The site considered here, on a DUF3081 domain-containing protein from Enterobacterales, posed a problem of mixed chemistry. Aromatic and aliphatic side chains lay among acidic and polar ones, spread over loops, a short strand and part of a helix. Covering nonpolar surface is generally favorable, but removing water from a neighboring carboxylate or backbone amide is costly unless the binder supplies a new partner.

Target sequence: MAKNELLNQLISMNLPNGSYSIDCDKNESLCFMHDGFLWVVFYSERGQKTEPEYFSNEEDACDAFFLRLKKMLNIK

Starting nanobody (VHH) sequence: EVQLVESGGGVVQPGGSLRLSCAASGFTFRYKIDYWYRQAAGIERELIAAILWDGDTKYVDSVKGRFTISRDNSENTMYLQMNSLRAEDTGLYYCARLNFEYTTPTHYKLATESWGQGTLVTVSS

Predicted complex (target, then binder):
Amino acid sequence: MAKNELLNQLISMNLPNGSYSIDCDKNESLCFMHDGFLWVVFYSERGQKTEPEYFSNEEDACDAFFLRLKKMLNIK
Amino acid sequence: EVQLVESGGGVVQPGGSLRLSCAASGFTFRYKIDYWYRQAAGIERELIAAILWDGDTKYVDSVKGRFTISRDNSENTMYLQMNSLRAEDTGLYYCARLNFEYTTPTHYKLATESWGQGTLVTVSS
Repeated sequence: MAKNELLNQLISMNLPNGSYSIDCDKNESLCFMHDGFLWVVFYSERGQKTEPEYFSNEEDACDAFFLRLKKMLNIK
Repeated sequence: EVQLVESGGGVVQPGGSLRLSCAASGFTFRYKIDYWYRQAAGIERELIAAILWDGDTKYVDSVKGRFTISRDNSENTMYLQMNSLRAEDTGLYYCARLNFEYTTPTHYKLATESWGQGTLVTVSS
């Protein structure tokens, strides 16, 4: 999915405060970031990145982020 | 375990050139990305260049056309050729190697991450 589609989906789902973060490393949240060259999805915990996953395009990163966030929050 | 050692830093006049080297030891993965970072005093570390396992290269705008990242044939040494150097290029230059396990054509799981100690580049007249 495109990034704007992802953002719209996240807003509509009324998720727990601080469960995710877009374009910012925020502690105790699932983060979606671009490091300048690749897209990175990771859980930020105590200043460390947990199970970082790298993507060569934004749409695949968005799909992976959304799936991982739903699994983490036990949605569906 | 992969270890990285940078070399080739030094003092050079504006408009000059330097070639940095980064020697990797240890295991070589098929799927890997090599990076160059730099850090000037009082500034956050900046990612400046990358070379992917297929040889594709990427650069930030501030160095594009002046810097070239490459590897030797063994892929155990990577280089940063720096041309047309400017005072703002002064800083500590680090290399990094990220090794990946392949999962899908566009998705890679990080296996190891290694950083060098840095080599100092000073551009001054």

All structures and effects on binding described below were computed, and none was measured. Residues were numbered sequentially along each chain, not by an antibody convention, and they belong to the nanobody unless assigned to the target. Each variant was made from, and compared with, the best design so far. At first this was the starting design, which could not be placed reliably on the target.

The variant Y35I/A50Y/F100D/Y108W underperformed the starting design in silico. Its mutations spanned all three binding loops, removing a ring from CDR1, adding one to CDR2, and giving CDR3 a carboxylate and a larger aromatic group. Neither design had a dependable binding geometry, so the loss could not be traced to any contact.

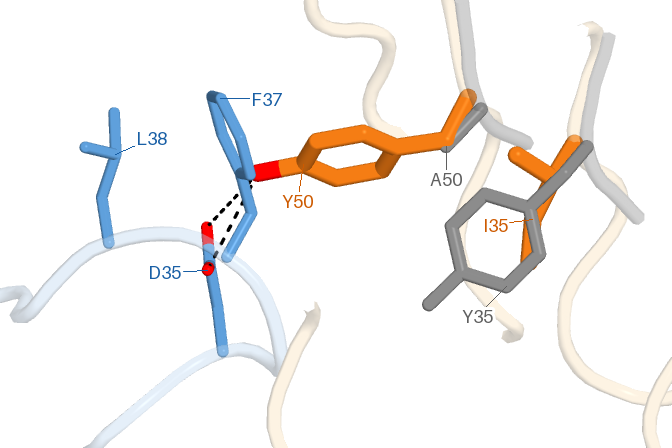
A50Y and Y35I in superimposed designs near target D35, F37 and L38, with old side chains in gray, new ones in orange and target residues in blue. Here and below, any dashes link polar atoms that lie close in one sampled model; a bond that most other predictions lack is treated as absent in the text.

With K58I/F100L/H107K/E113D, predicted binding was reduced. CDR2 lost a positive charge, while CDR3 gained a lysine, traded a phenyl ring for an aliphatic group and had an acidic side chain shortened. The position of the nanobody remained uncertain, and the effects of the four mutations could not be separated.

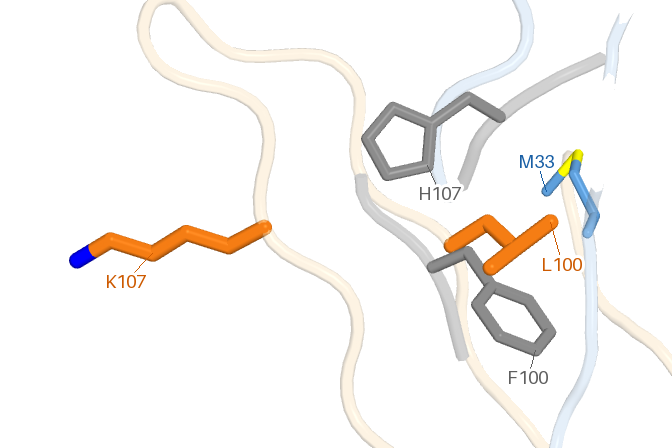
F100L and H107K in superimposed designs, with target M33.

E113D alone left predicted binding essentially unchanged, and the starting design was retained. This CDR3 mutation preserved the negative charge and removed one methylene group. No reliable interface emerged, but the result suggested that E113D was not by itself responsible for the preceding loss.

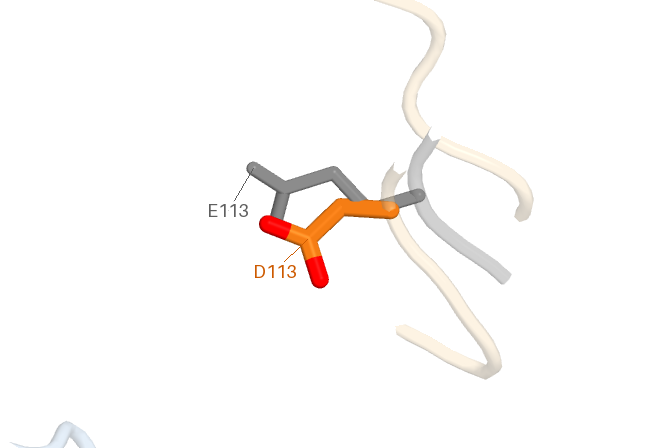
E113D, with no target residue close enough to be drawn.

I33F/Y59H/Y108R/L110K was computed to be unfavorable. It enlarged a nonpolar residue in CDR1, put a smaller ring in CDR2 and replaced two largely hydrophobic CDR3 side chains with cations. Adding positive charge against an acidic target was therefore insufficient in this combination, although the modelled complexes were too uncertain to show why.

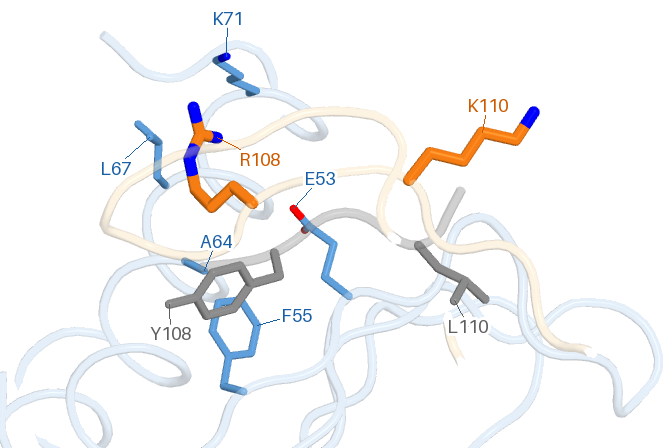
Y108R and L110K in superimposed designs, with target E53, F55, A64, L67 and K71.

F29S/K58L/T104G/H107L was expected to be a much stronger binder than the starting design and became the best design so far. The nanobody now adopted a well-defined position on the target. L58 in CDR2 rested against target loop residues G36 and F37, and L107 in CDR3 lay against target strand residues E53 and F55. Neither S29 in CDR1 nor G104 in CDR3 made a persistent contact.

Each leucine thus placed a nonpolar side chain beside a target phenylalanine, where it was probably cheaper to bury than lysine or histidine. The serine and glycine might also have helped by changing the conformations open to their loops. No mutation was tested separately, so the gain belonged to the set, and all four were carried forward.

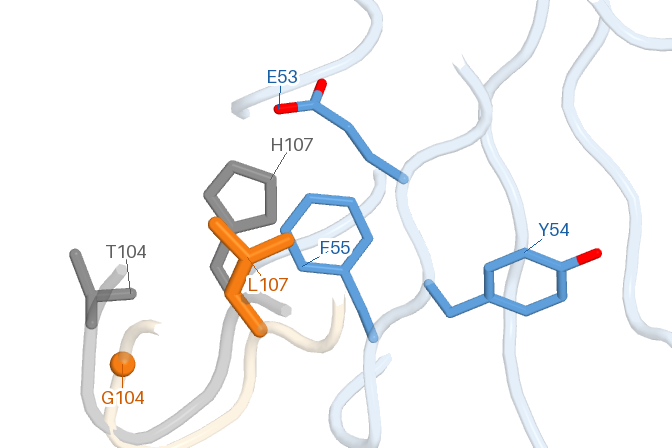
H107L and T104G, with target E53, Y54 and F55.

L52D was inferior by the score to this new best design. L52 in CDR2 had lain against target F37, and the aspartate stayed against the same ring. A carboxylate is a poor partner for a phenyl group and is costly to shield from water, which plausibly explained the loss. Elsewhere, L110 gained a contact with target Y54, but this did not make up the difference.

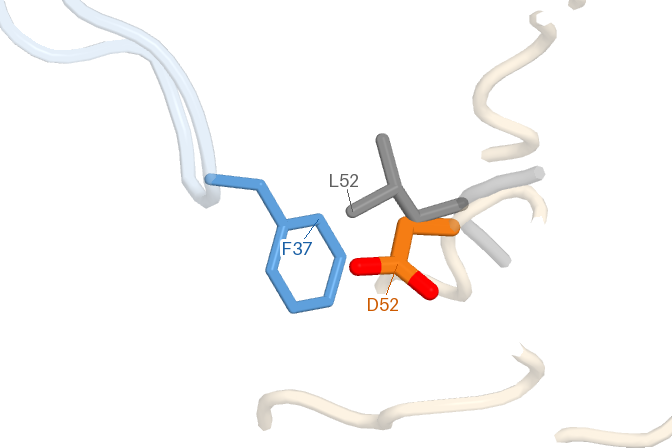
L52D beside target F37.

I51L sharply reduced predicted binding. I51 in CDR2 had only grazed target F37, yet with leucine the complex was no longer reliably defined. So marginal a contact did not explain so large an effect. One possibility was that the β-branched isoleucine supported the local backbone and thereby positioned its neighbors, including L52.

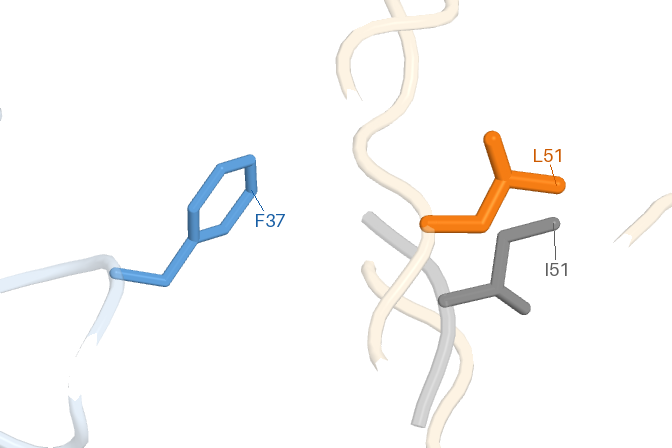
I51L, with target F37.

The combination I33S/Y35N/L52Y/L107F was computed to be strongly unfavorable. In the best design so far, I33 in CDR1 contacted target F37 and L38, Y35 brushed target D35, L52 met target F37, and L107 lay against target E53 and F55. The variant had no trustworthy placement. Smaller polar residues in CDR1 may have removed nonpolar cover from the target loop, and the new rings at 52 and 107 may have crowded the interface, but no single cause could be assigned.

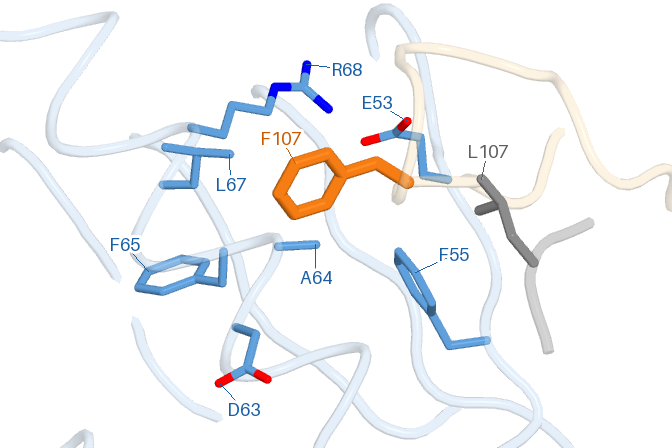
L107F in superimposed designs, with target E53, F55, D63, A64, F65, L67 and R68.

I33F/Y35F/L52I/Y108M underperformed by a wide margin in silico. It altered the same three residues around target D35, F37 and L38, along with Y108 in CDR3, whose backbone had been hydrogen-bonded to that of target Y54. The binding geometry again became uncertain. All four new side chains were nonpolar, which suggested that hydrophobicity alone was not enough and that shape mattered at one or more of these positions.

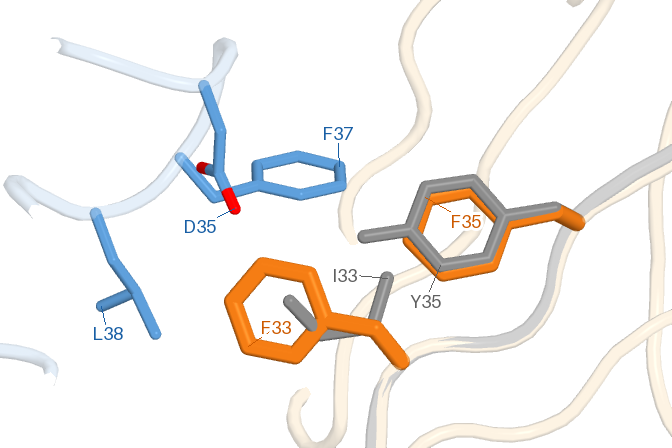
I33F and Y35F in superimposed designs, with target D35, F37 and L38.

The K32R variant was expected to be a weaker binder. This CDR1 mutation kept the positive charge but replaced an amine with a broader guanidinium group. Neither residue touched the target consistently, so the contacts offered no explanation, and lysine was kept.

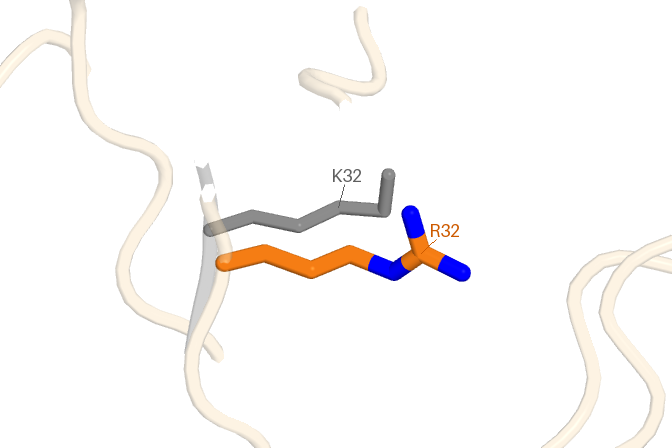
K32R, with no target residue near enough to be shown.

For Y108I, predicted binding was greatly reduced. Y108 had formed a main-chain hydrogen bond with target Y54, whereas the isoleucine variant could not be positioned with confidence. Isoleucine has the same backbone donor and acceptor as tyrosine, so the side chain presumably mattered in another way, perhaps by holding this part of CDR3 in a shape that matched the target strand.

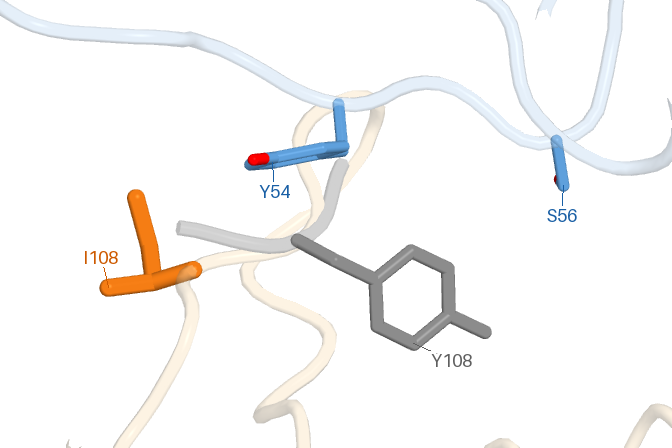
Y108I, with target Y54 and S56.

F100L outperformed the best design so far in silico and was carried forward. F100 in CDR3 had contacted target L38 and Y54, while leucine retained only the contact with Y54. The smaller, more flexible side chain may have fitted more easily against the tyrosine, outweighing the lost contact. The same mutation had appeared in the unfavorable set K58I/F100L/H107K/E113D, so the result for a group in one background was a poor guide to one of its members in another.

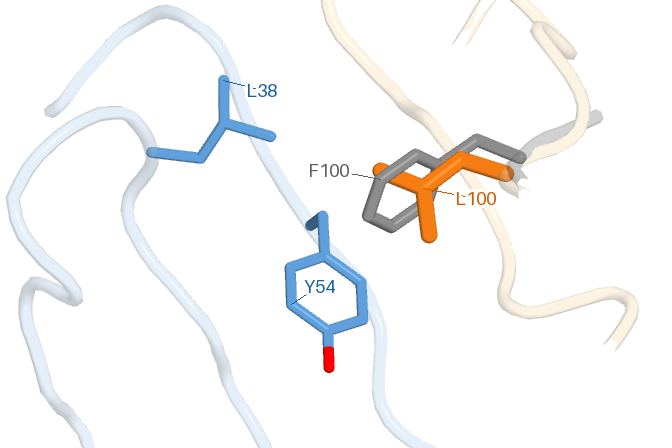
F100L, with target L38 and Y54.

L110P, made in the design that now carried L100, was computed to be about neutral. L110 in CDR3 rested on target P52, and proline reached both P52 and Y54 of the target. The position thus tolerated a compact, cyclic nonpolar residue, but the added contact brought no evident advantage. Leucine was retained.

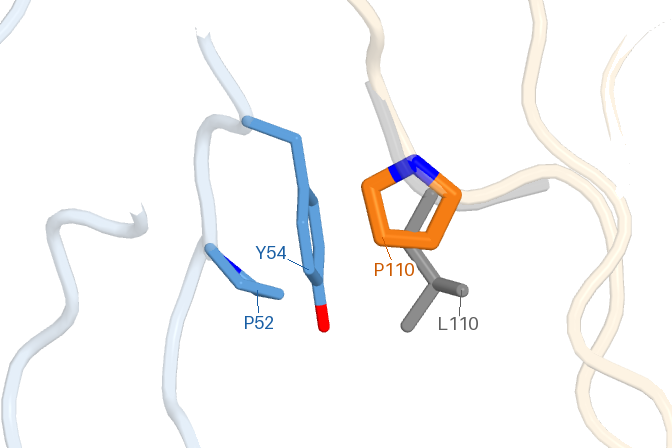
L110P, with target P52 and Y54.

Y108M was far inferior by the score. Methionine preserved the backbone hydrogen bond with target Y54 and added a contact with target L38, so the contacts alone did not account for the loss. Together with Y108I, the result suggested that tyrosine supplied something that neither a branched nor a flexible nonpolar chain could replace. This might have been its flat, rigid ring or its hydroxyl group, and these variants did not distinguish between the two.

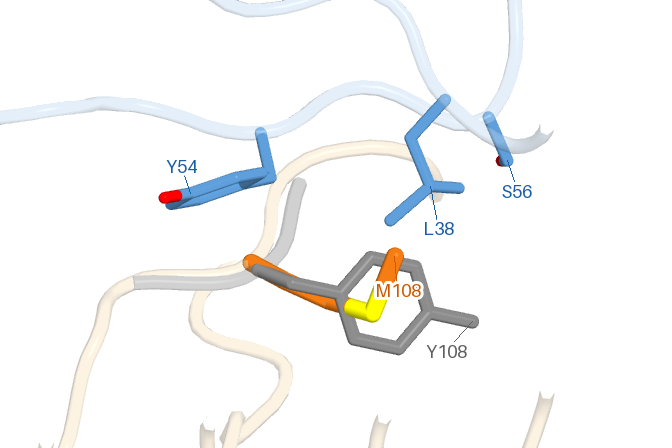
Y108M, with target L38, Y54 and S56.

With L52W, the nanobody was expected to be a much weaker binder. Leucine had sat against target F37, and with tryptophan no dependable complex was obtained. The indole was probably too bulky for a space shared with other CDR1 and CDR2 residues. Read alongside L52D, this pointed to a preference for both nonpolar character and moderate size at position 52.

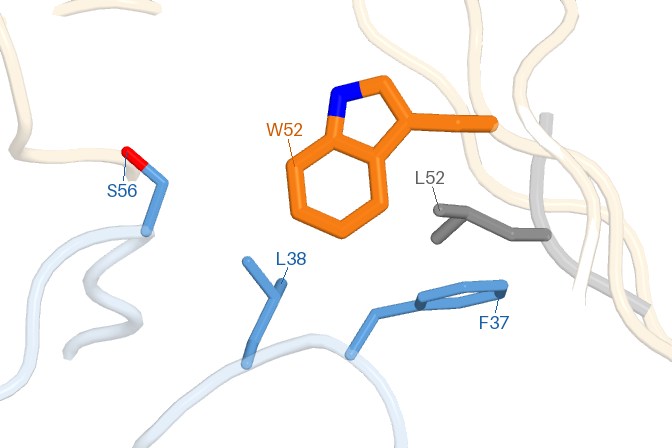
L52W, with target F37, L38 and S56.

Y102R improved predicted binding and was kept. Neither tyrosine nor arginine at this CDR3 position made a lasting contact with the target, so no direct interaction explained the gain. Arginine might have provided long-range attraction to the negatively charged target, or it might have suited the loop better. No salt bridge was seen, and both explanations remained tentative.

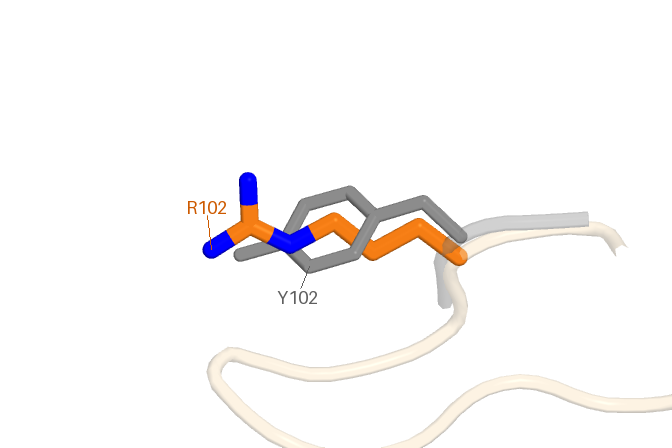
Y102R, with no target residue within drawing distance.

The best design overall was F29S/K58L/F100L/Y102R/T104G/H107L. It had a confidently modelled interface and was expected to be a far stronger binder than the starting design.

Its sequence was: EVQLVESGGGVVQPGGSLRLSCAASGFTSRYKIDYWYRQAAGIERELIAAILWDGDTLYVDSVKGRFTISRDNSENTMYLQMNSLRAEDTGLYYCARLNLERTGPTLYKLATESWGQGTLVTVSS

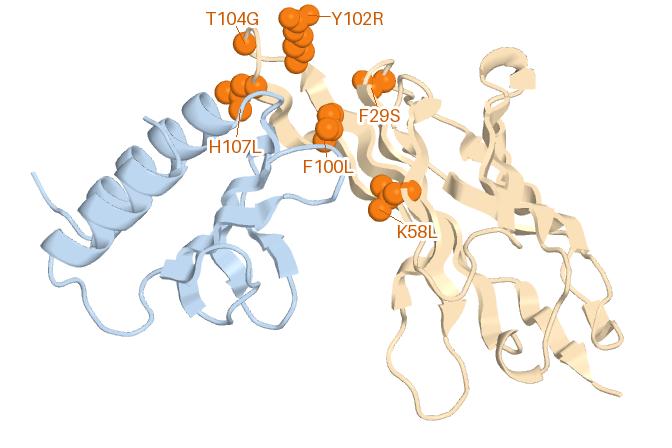
The whole final complex, with the target in pale blue, the nanobody in pale orange and the side chains that differ from the start as orange spheres.

Taken together, the predictions favored a binder that engaged two neighboring features of the target. The first was the target loop bearing F37 and L38. Nanobody residues I33, A50, L52, D56 and L58 gathered around target F37, while W53 met target L38. Medium-sized aliphatic side chains at 33, 52 and 58 suited this patch. The evidence was most direct at 52, where both a carboxylate and a large ring were disfavored, whereas 33 and 58 were changed only in combinations.

The second feature was the target strand from E53 to F55, with its flanking residues, which CDR3 engaged through both backbone and side chains. T106 and Y108 made main-chain hydrogen bonds with target S56 and Y54, respectively. T106 also contacted target N57 and hydrogen-bonded to target D60, placing a small polar residue at the polar end of the site, although it was never varied. Around these bonds, L100 and Y108 lay against target Y54, L107 against target E53 and F55, and L110 against target P52. The predictions favored leucine over phenylalanine at 100 and tyrosine at 108, supported leucine at 107 as part of a set, and accepted either leucine or proline at 110.

Outside the main contacts, they favored isoleucine at 51, lysine at 32 and arginine at 102, for reasons the interface did not reveal. The changes to avoid, by these predictions, were acidic or bulky residues at 52, nonaromatic replacements such as isoleucine or methionine at 108, and even the seemingly conservative exchange of isoleucine for leucine at 51.